Target, nucleoside 2-deoxyribosyltransferase: MNNNLIYICSPYRGEVERNLEYARELTRLALDNSFVPITPHLYLTQVVNDEDRRERERGMSAGKELLQHCKYILIGSRYGLSEGMLEEIKLAMQYEKIELAPSKDGKLIVVYGGQQE

Starting binder, a nanobody: QVQLQESGGGLVQAGGSLRLSCAASGNTEGILYTGWYRQAPGKEREFVAGITRRGGIFYADSVKGRFTISRDNAKNTVYLQMNSLKPEDTAVYYCAVLARLPGDPDRVESYWGQGTQVTVSS

Computed backbone of the complex, before any changes:
Amino acid sequence: MNNNLIYICSPYRGEVERNLEYARELTRLALDNSFVPITPHLYLTQVVNDEDRRERERGMSAGKELLQHCKYILIGSRYGLSEGMLEEIKLAMQYEKIELAPSKDGKLIVVYGGQQE
Amino acid sequence: QVQLQESGGGLVQAGGSLRLSCAASGNTEGILYTGWYRQAPGKEREFVAGITRRGGIFYADSVKGRFTISRDNAKNTVYLQMNSLKPEDTAVYYCAVLARLPGDPDRVESYWGQGTQVTVSS
């Protein structure tokens, strides 16, 4: 089975409005490159209570499960690598996901640890 | 299998400078990324600056132009030069690495130092 699912790895907490806009940008970029983007922090965050530790853990666990089903991870490092992103990148490497990052010409390039090869 | 030791924190007046060090030991040849993070009381730990194995460098917006990350590969040490310090830079600063496990190149783990306190008085 050919799997074009790509997990969108970018920050959420902190500058939330900025981070959501970046997540939308990455999601559109993935679509433009014929991938099927999975961007949990665009929707799970609308239905879990971030102030409730158990609900936040459930959202994070759901995101990690979605990552397991993706063949690819798109690492958006424009604003650095948040602690949550480090955990997702670690899992992506452990699950042998193909790591991609945006290039300046609107394409996706293979990277390693968030750095262009 | 990577141990991290932060040093260089302390008390400094606003406008002053400090240089933090993150010395790595153990199986350091597998290190892919080193980053600095900070946590002020009552706040979440936040990204400050990072450097990749191939030399990519990233800064949080709040520190751009004031902080500089660098690396000395001979010493397995990553530095954070902090200039023009402000009271809001007060936090415990942590270094973290992503590193490939020895003997299993498909396994990656994160390692964290114990943290070093930076206090900027007004």

The site includes a helical face of the target (E83, L86, K90, M93), nearby loops (R13, S77, G80, L81) and strand residue Y112. The nanobody meets it with its three variable loops, CDR1 to CDR3, and with framework residues. Numbering is sequential along each chain and follows no antibody scheme.

All structures and binding effects here are computed, not measured, and may be mistaken. Each mutant carries replacements in the binder and is compared with the baseline, the best design so far.

## Mutant 1

Q: Y33F in CDR1 removes a hydroxyl from a ring resting on target L81 and L86. F58I in CDR2 replaces a ring touching target S77. In which direction does predicted binding move?

A: Sharply downward. No reliable pose emerges, so the new contacts are unknown. Branched isoleucine may fit the target loop less well than a flat ring.

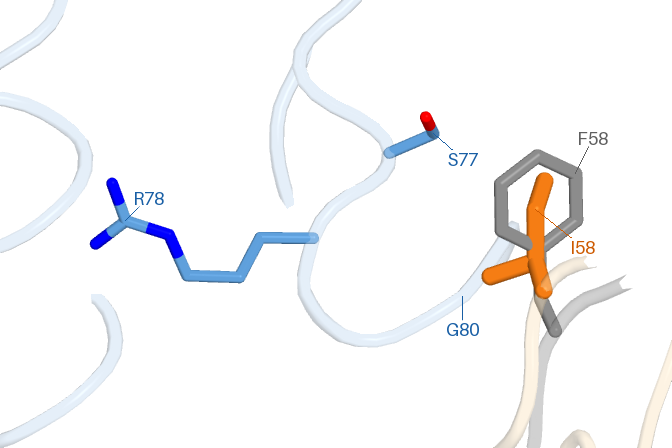
F58I near target S77, R78 and G80, with the old side chain gray, the new one orange and target residues blue. Dashes in these pictures mark polar contacts in a single prediction; only those that persist from model to model count as bonds in the text.

## Mutant 2

Q: Y33F, at target L81 and L86, now comes with T52L, at a CDR2 position with no steady contact. Is this a stronger or weaker predicted binder than the baseline?

A: A weaker one. The pose shifts, but F33 still meets both leucines and L52 finds no lasting partner. These contacts do not explain the loss.

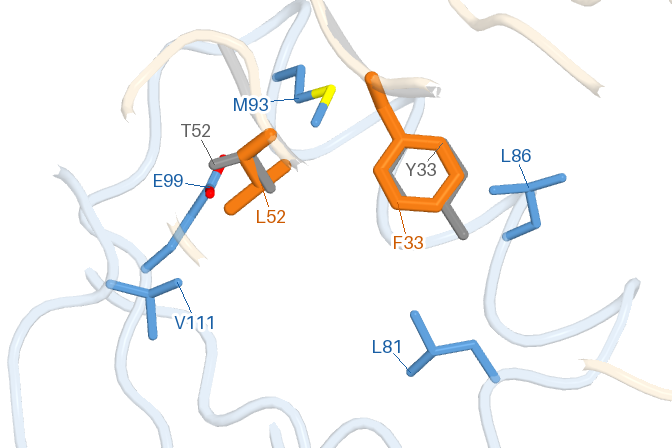
Y33F and T52L with target L81, L86 and M93, the old binder overlaid on the new pose.

## Mutant 3

Q: In CDR3, R100Y replaces an arginine hydrogen-bonded to target Y112, and D106E lengthens an acid close to target E96. Would they hurt the predicted grip?

A: Yes, badly, and the docking becomes uncertain. Tyrosine may not reproduce arginine's hydrogen bond, while glutamate keeps a negative charge that E96 could repel.

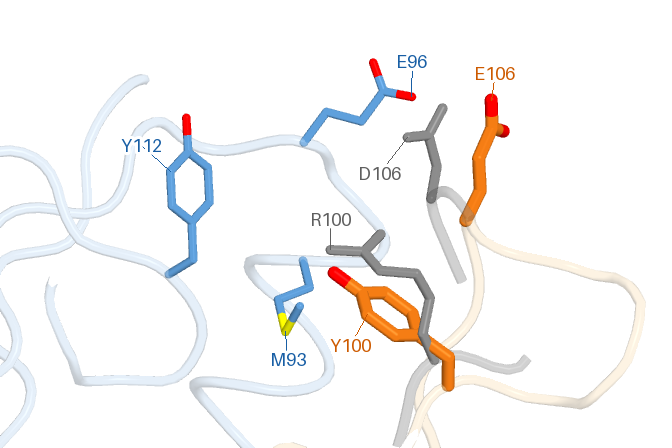
D106E and R100Y with target M93, E96 and Y112.

## Mutant 4

Q: T52A and R54K alter CDR2, where T52 has no steady partner and R54 touches target Q115. L98G and S110T alter CDR3, where L98 lies against target L86 and S110 grazes target K90. Which way does computed binding go?

A: Far downward, with no dependable pose. Glycine removes a hydrophobic side chain and may loosen CDR3, though any of the four replacements could contribute.

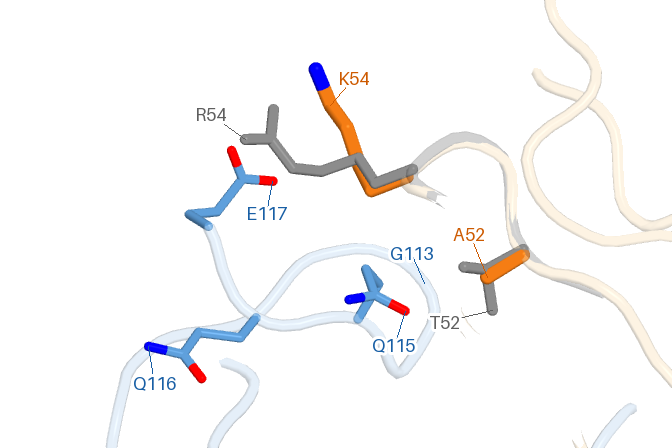
R54K and T52A with target G113, Q115, Q116 and E117, overlaid on the earlier pose.

## Mutant 5

Q: Y33L and L98F change residues that both touch target L86, with Y33 also meeting L81. T52S shortens a residue with no steady contact, and D106R reverses the charge near target E96. Is the predicted binder stronger or weaker?

A: Much weaker, and it cannot be placed with confidence. Arginine ought to suit E96, but reshaping both partners of L86 may outweigh any benefit.

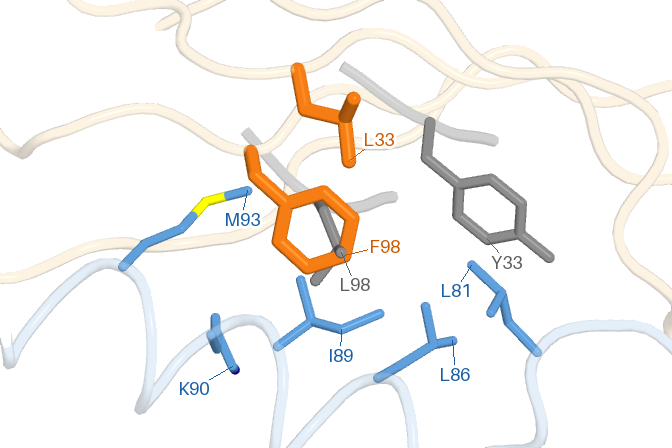
L98F and Y33L with target L81, L86, I89, K90 and M93.

## Mutant 6

Q: R100K keeps the positive charge on the residue bonded to target Y112. R107L replaces a CDR3 arginine that only brushes target Q94. Would the modelled grip suffer?

A: Yes, severely. No convincing pose remains. Lysine is shorter than arginine and has fewer hydrogen-bond donors, so charge alone may not suffice, although R107L could also be responsible.

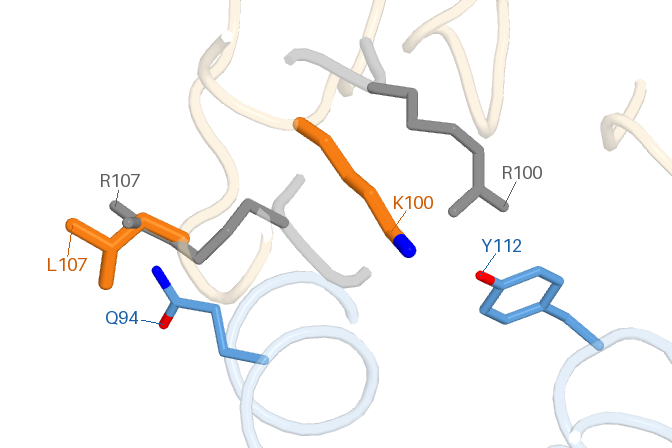
R100K and R107L with target Q94 and Y112.

## Mutant 7

Q: L98R, R100K, V108R and E109Y all lie in CDR3. The old residues meet target L86, Y112 and M93, respectively, while E109 skims target K90 and Q94. What is the direction of predicted binding?

A: Steeply downward, with the pose unresolved. Two long, charged side chains replace hydrophobic ones near target K90, plausibly costing packing and adding repulsion.

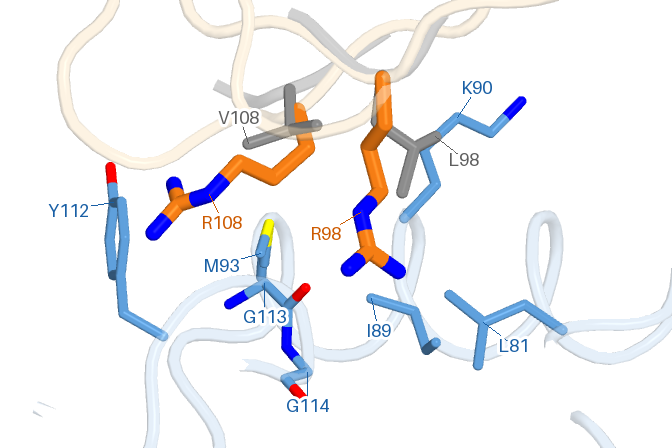
L98R and V108R with target I89, K90, M93 and Y112, overlaid on the earlier pose.

## Mutant 8

Q: L32F enlarges a CDR1 leucine touching target M93 and Y112, and L98F enlarges the one against target L86. Should we expect a stronger binder or a weaker one?

A: A far weaker one is predicted, with no trustworthy pose. L98F also appears in mutant 5, hinting that a ring crowds this position, but neither mutant tests it alone.

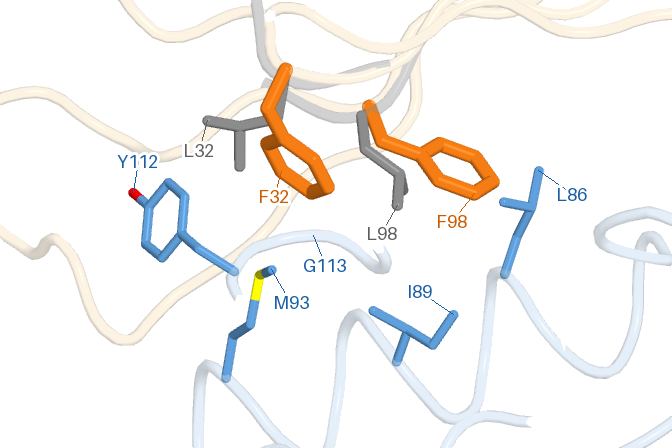
L98F and L32F with target L86, I89, M93 and Y112, overlaid on the earlier pose.

## Mutant 9

Q: R100K, at the hydrogen bond to target Y112, is paired with R107Y, at the faint contact with target Q94. Would this hurt the computed grip?

A: Yes, greatly, and again the binder has no clear placement. The result matches mutant 6, which casts suspicion on R100K, though both mutants also lose R107.

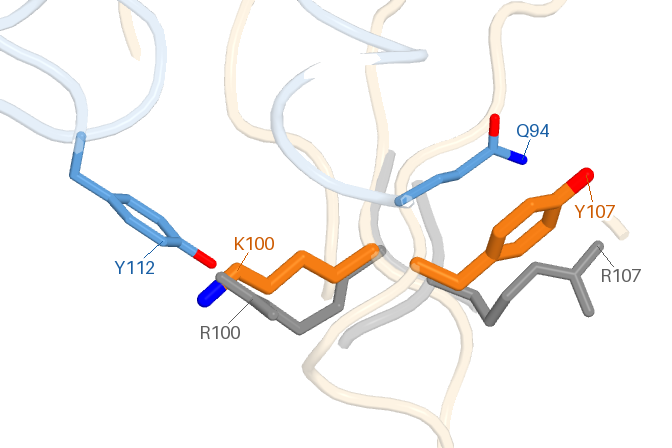
R100K and R107Y with target Q94 and Y112, overlaid on the earlier pose.

## Mutant 10

Q: Y33P removes the ring on target L81 and L86, and V108A trims the valine against target M93. Which way does predicted binding move?

A: Far downward, without a credible pose. Both replacements shrink hydrophobic contact surfaces, and proline may also distort the CDR1 backbone.

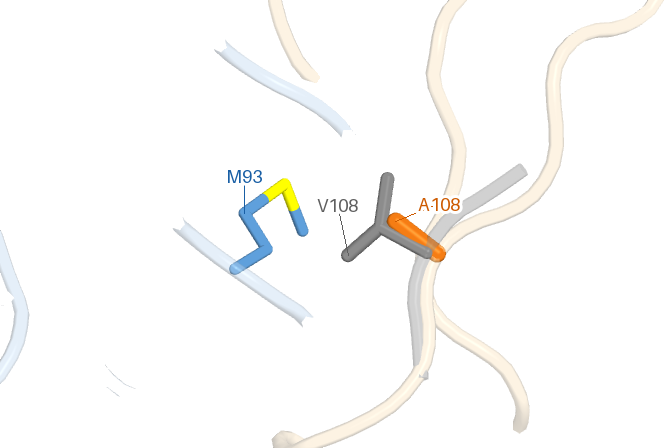
V108A beside target M93.

## Mutant 11

Q: R100T shortens the residue bonded to target Y112, and S110D puts an acid where serine grazes target K90. Is the modelled binder stronger or weaker?

A: Much weaker, and its position is uncertain. Aspartate could pair with K90, but threonine probably lacks the reach of arginine.

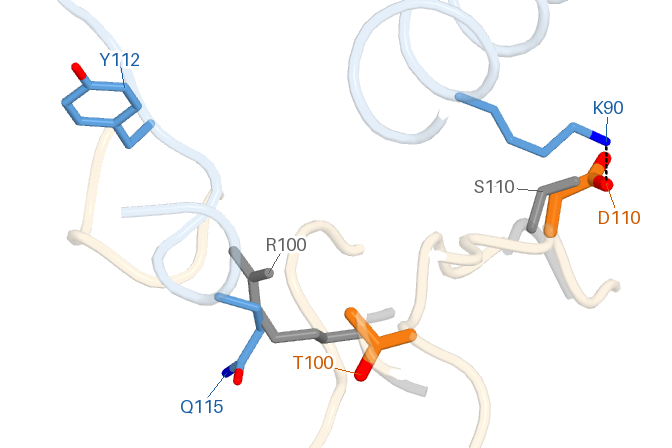
S110D and R100T with target K90, Y112 and Q115.

## Mutant 12

Q: Y33W enlarges the ring on target L81 and L86. G56R adds a long side chain at a CDR2 position without steady contact. Would they hurt the predicted grip?

A: No, they improve it greatly, and both enter the baseline. W33 lies on target G80 and L81, while R56 only grazes target S77. Binder L32 gains target G113, and binder R54 meets target E117, hydrogen-bonding to its backbone. The broad indole may suit the exposed loop at G80, but the credit cannot be divided between the replacements.

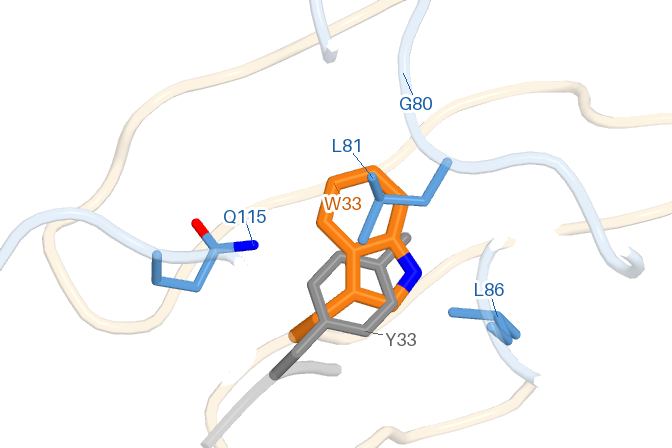
Y33W with target G80, L81, L86 and Q115.

## Mutant 13

Q: T28I changes a CDR1 residue with no steady contact. T52L changes one that now touches target Q115. In which direction does computed binding go?

A: Sharply downward. The pose shifts and neither new side chain finds a steady partner. Binder L32 loses target G113, and binder R100 loses its packing with target Y112. Leucine may fit poorly where threonine sits in this baseline's pose.

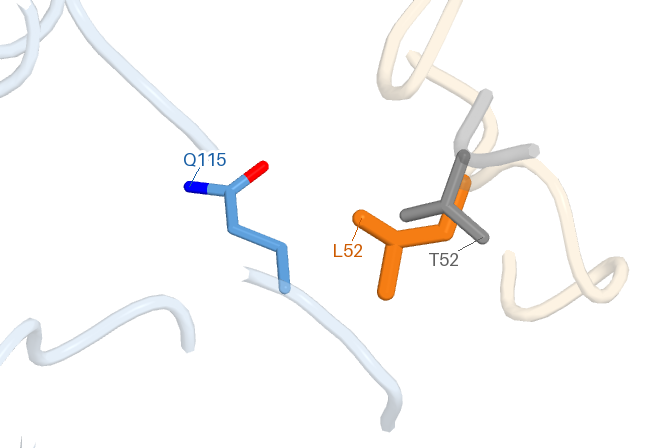
T52L beside target Q115.

## Mutant 14

Q: W33F shrinks the ring on target G80 and L81. S110D replaces a serine now hydrogen-bonded to target E87. Is the predicted binder stronger or weaker?

A: Weaker. In a shifted pose, F33 meets target L81 and L86, and D110 trades the E87 bond for a salt bridge with target K90. The binder gains packing at target M93 and E83 but loses some at G113, S82 and R13. The gains apparently fail to cover the losses, despite the new salt bridge.

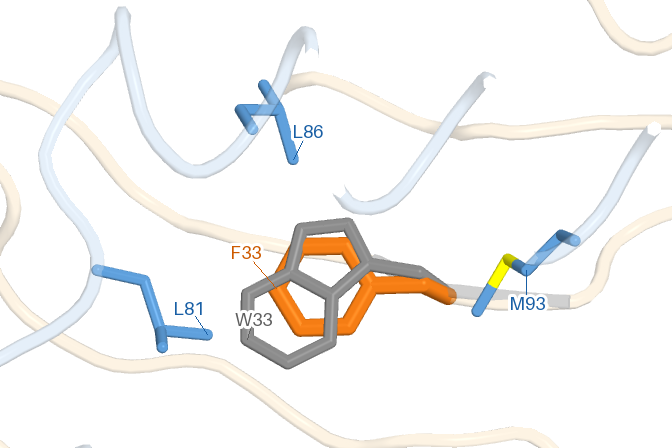
W33F with target L81, L86 and M93, the old binder overlaid on the new pose.

## Mutant 15

Q: W33Y restores tyrosine where tryptophan touches target G80 and L81. L98G removes a side chain now against target L86 and I89. Would the modelled grip suffer?

A: Yes, heavily, and no pose is dependable. Tyrosine supports a pose in the starting design, so losing leucine's hydrophobic contact is the likelier cause.

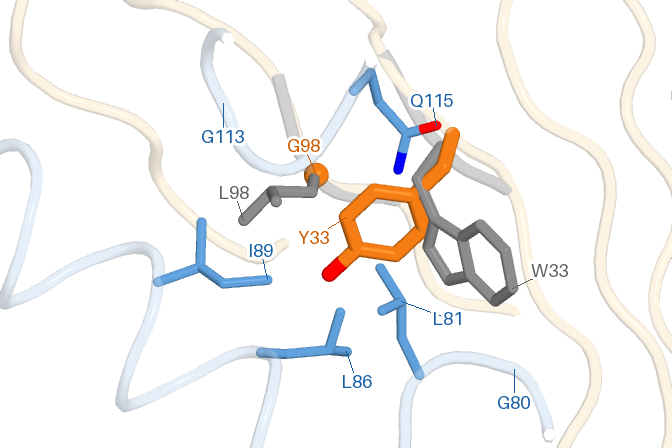
W33Y and L98G with target G80, L81, L86 and I89, overlaid on the earlier pose.

## Mutant 16

Q: L32F enlarges the residue on target G113. D106G removes an acid that now only brushes target M93 and Q94. Which way does predicted binding move?

A: Upward, and both join the baseline. F32 reaches target E117, while G106 stays marginal. Binder W112 gains target L86, and binder R54 moves its hydrogen bond from the backbone of target E117 to that of Q115. Packing at binder T52 with Q115, and R100 with target Y112, is lost. The larger ring may help, as may removing a charge that starts out near target E96.

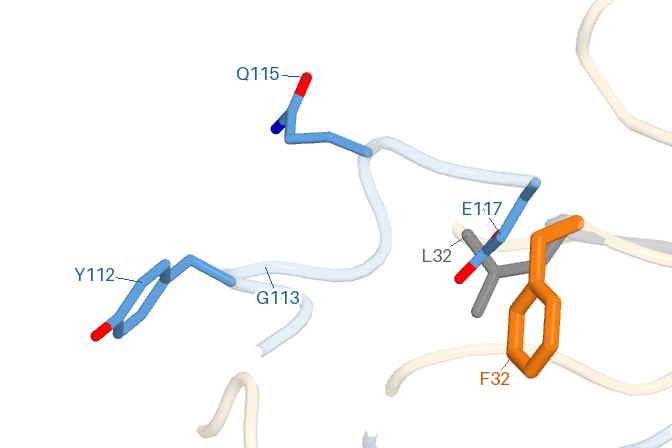
L32F with target Y112, G113, Q115 and E117.

## Mutant 17

Q: W33F reduces the ring on target G80 and L81. T52L replaces a threonine that now touches target E117 and hydrogen-bonds to its backbone. Is the computed binder stronger or weaker?

A: Weaker. F33 meets target L81 and L86. L52 still touches E117 but has no hydroxyl to bond with it, a plausible cost in this pose.

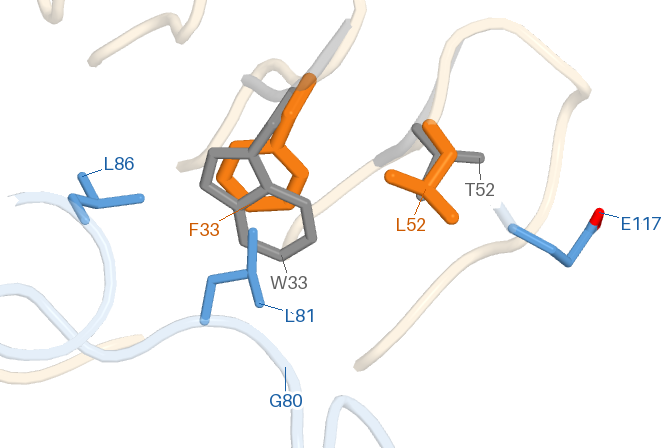
W33F and T52L with target G80, L81, L86 and E117.

## Mutant 18

Q: T28I, F32L, W33F and T52L come together. T28 has no steady contact, F32 touches target E117, W33 lies on target G80 and L81, and T52 bonds to the E117 backbone. Would they hurt the predicted grip?

A: No, they improve it, and all four are kept. The pose shifts so that L32, L52 and binder R53 gather on target M93. F33 covers target L81 and L86, while I28 still has no steady partner. Binder Y37 gains target E83 and binder F47 gains L81, though packing at target S82 and R13 and the bond to Q115 are lost.

A hydrophobic cluster around methionine probably repays those losses. Only T28I and F32L separate this mutant from mutant 17, so the value of F33 and L52 seems to depend on the rest of CDR1.

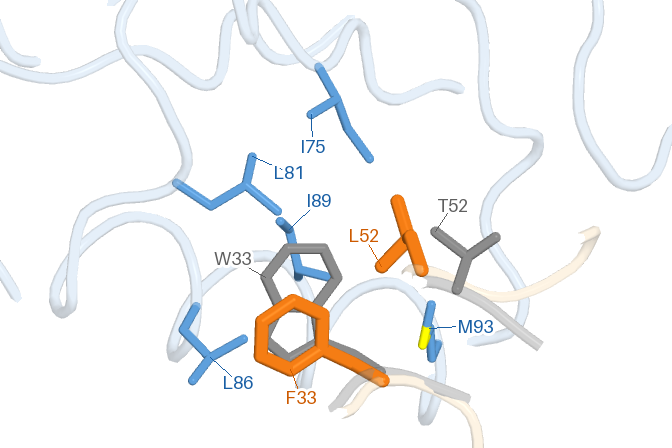
W33F and T52L with target L81, L86, I89 and M93, the old binder overlaid on the new pose.

## The overall best design

Mutant 18 is the best design, with a confidently modelled interface and far better predicted binding than the start. It carries T28I, Y33F, T52L, G56R and D106G.

Its sequence: QVQLQESGGGLVQAGGSLRLSCAASGNIEGILFTGWYRQAPGKEREFVAGILRRGRIFYADSVKGRFTISRDNAKNTVYLQMNSLKPEDTAVYYCAVLARLPGDPGRVESYWGQGTQVTVSS

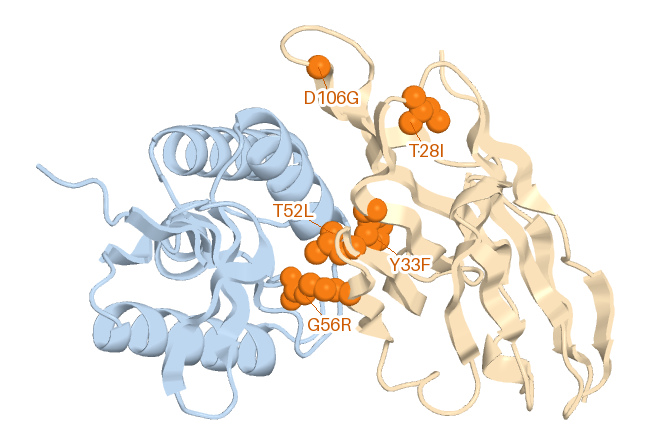
The final complex, with the target pale blue, the binder pale orange and side chains that differ from the start as orange spheres.

## What this target wants

The predictions favor hydrophobic cover for target L81, L86 and M93. Binder position 33 suits an aromatic ring, with Y37, F47, F58 and L98 completing the cover of the two leucines. L32, L52 and V108 surround M93, although leucine at 52 appears in an improved design only when it reaches that methionine.

Around this core, the models favor complementary charges: binder E44 with target R13, binder R45 with target E83, and binder R53 with target E99. Binder Y37 and R100 hydrogen-bond to the backbone of target L81 and M93, respectively. Arginine at 56, which ends up against target V111, and glycine at 106 each arrive with a predicted gain, though neither is tested alone.

The predictions argue against replacing binder L98 or R100, shrinking or charging V108, and giving up the rings at 33 and 58. Every mutant that does so loses its reliable pose, but each carries other replacements too, so these cautions remain inferences.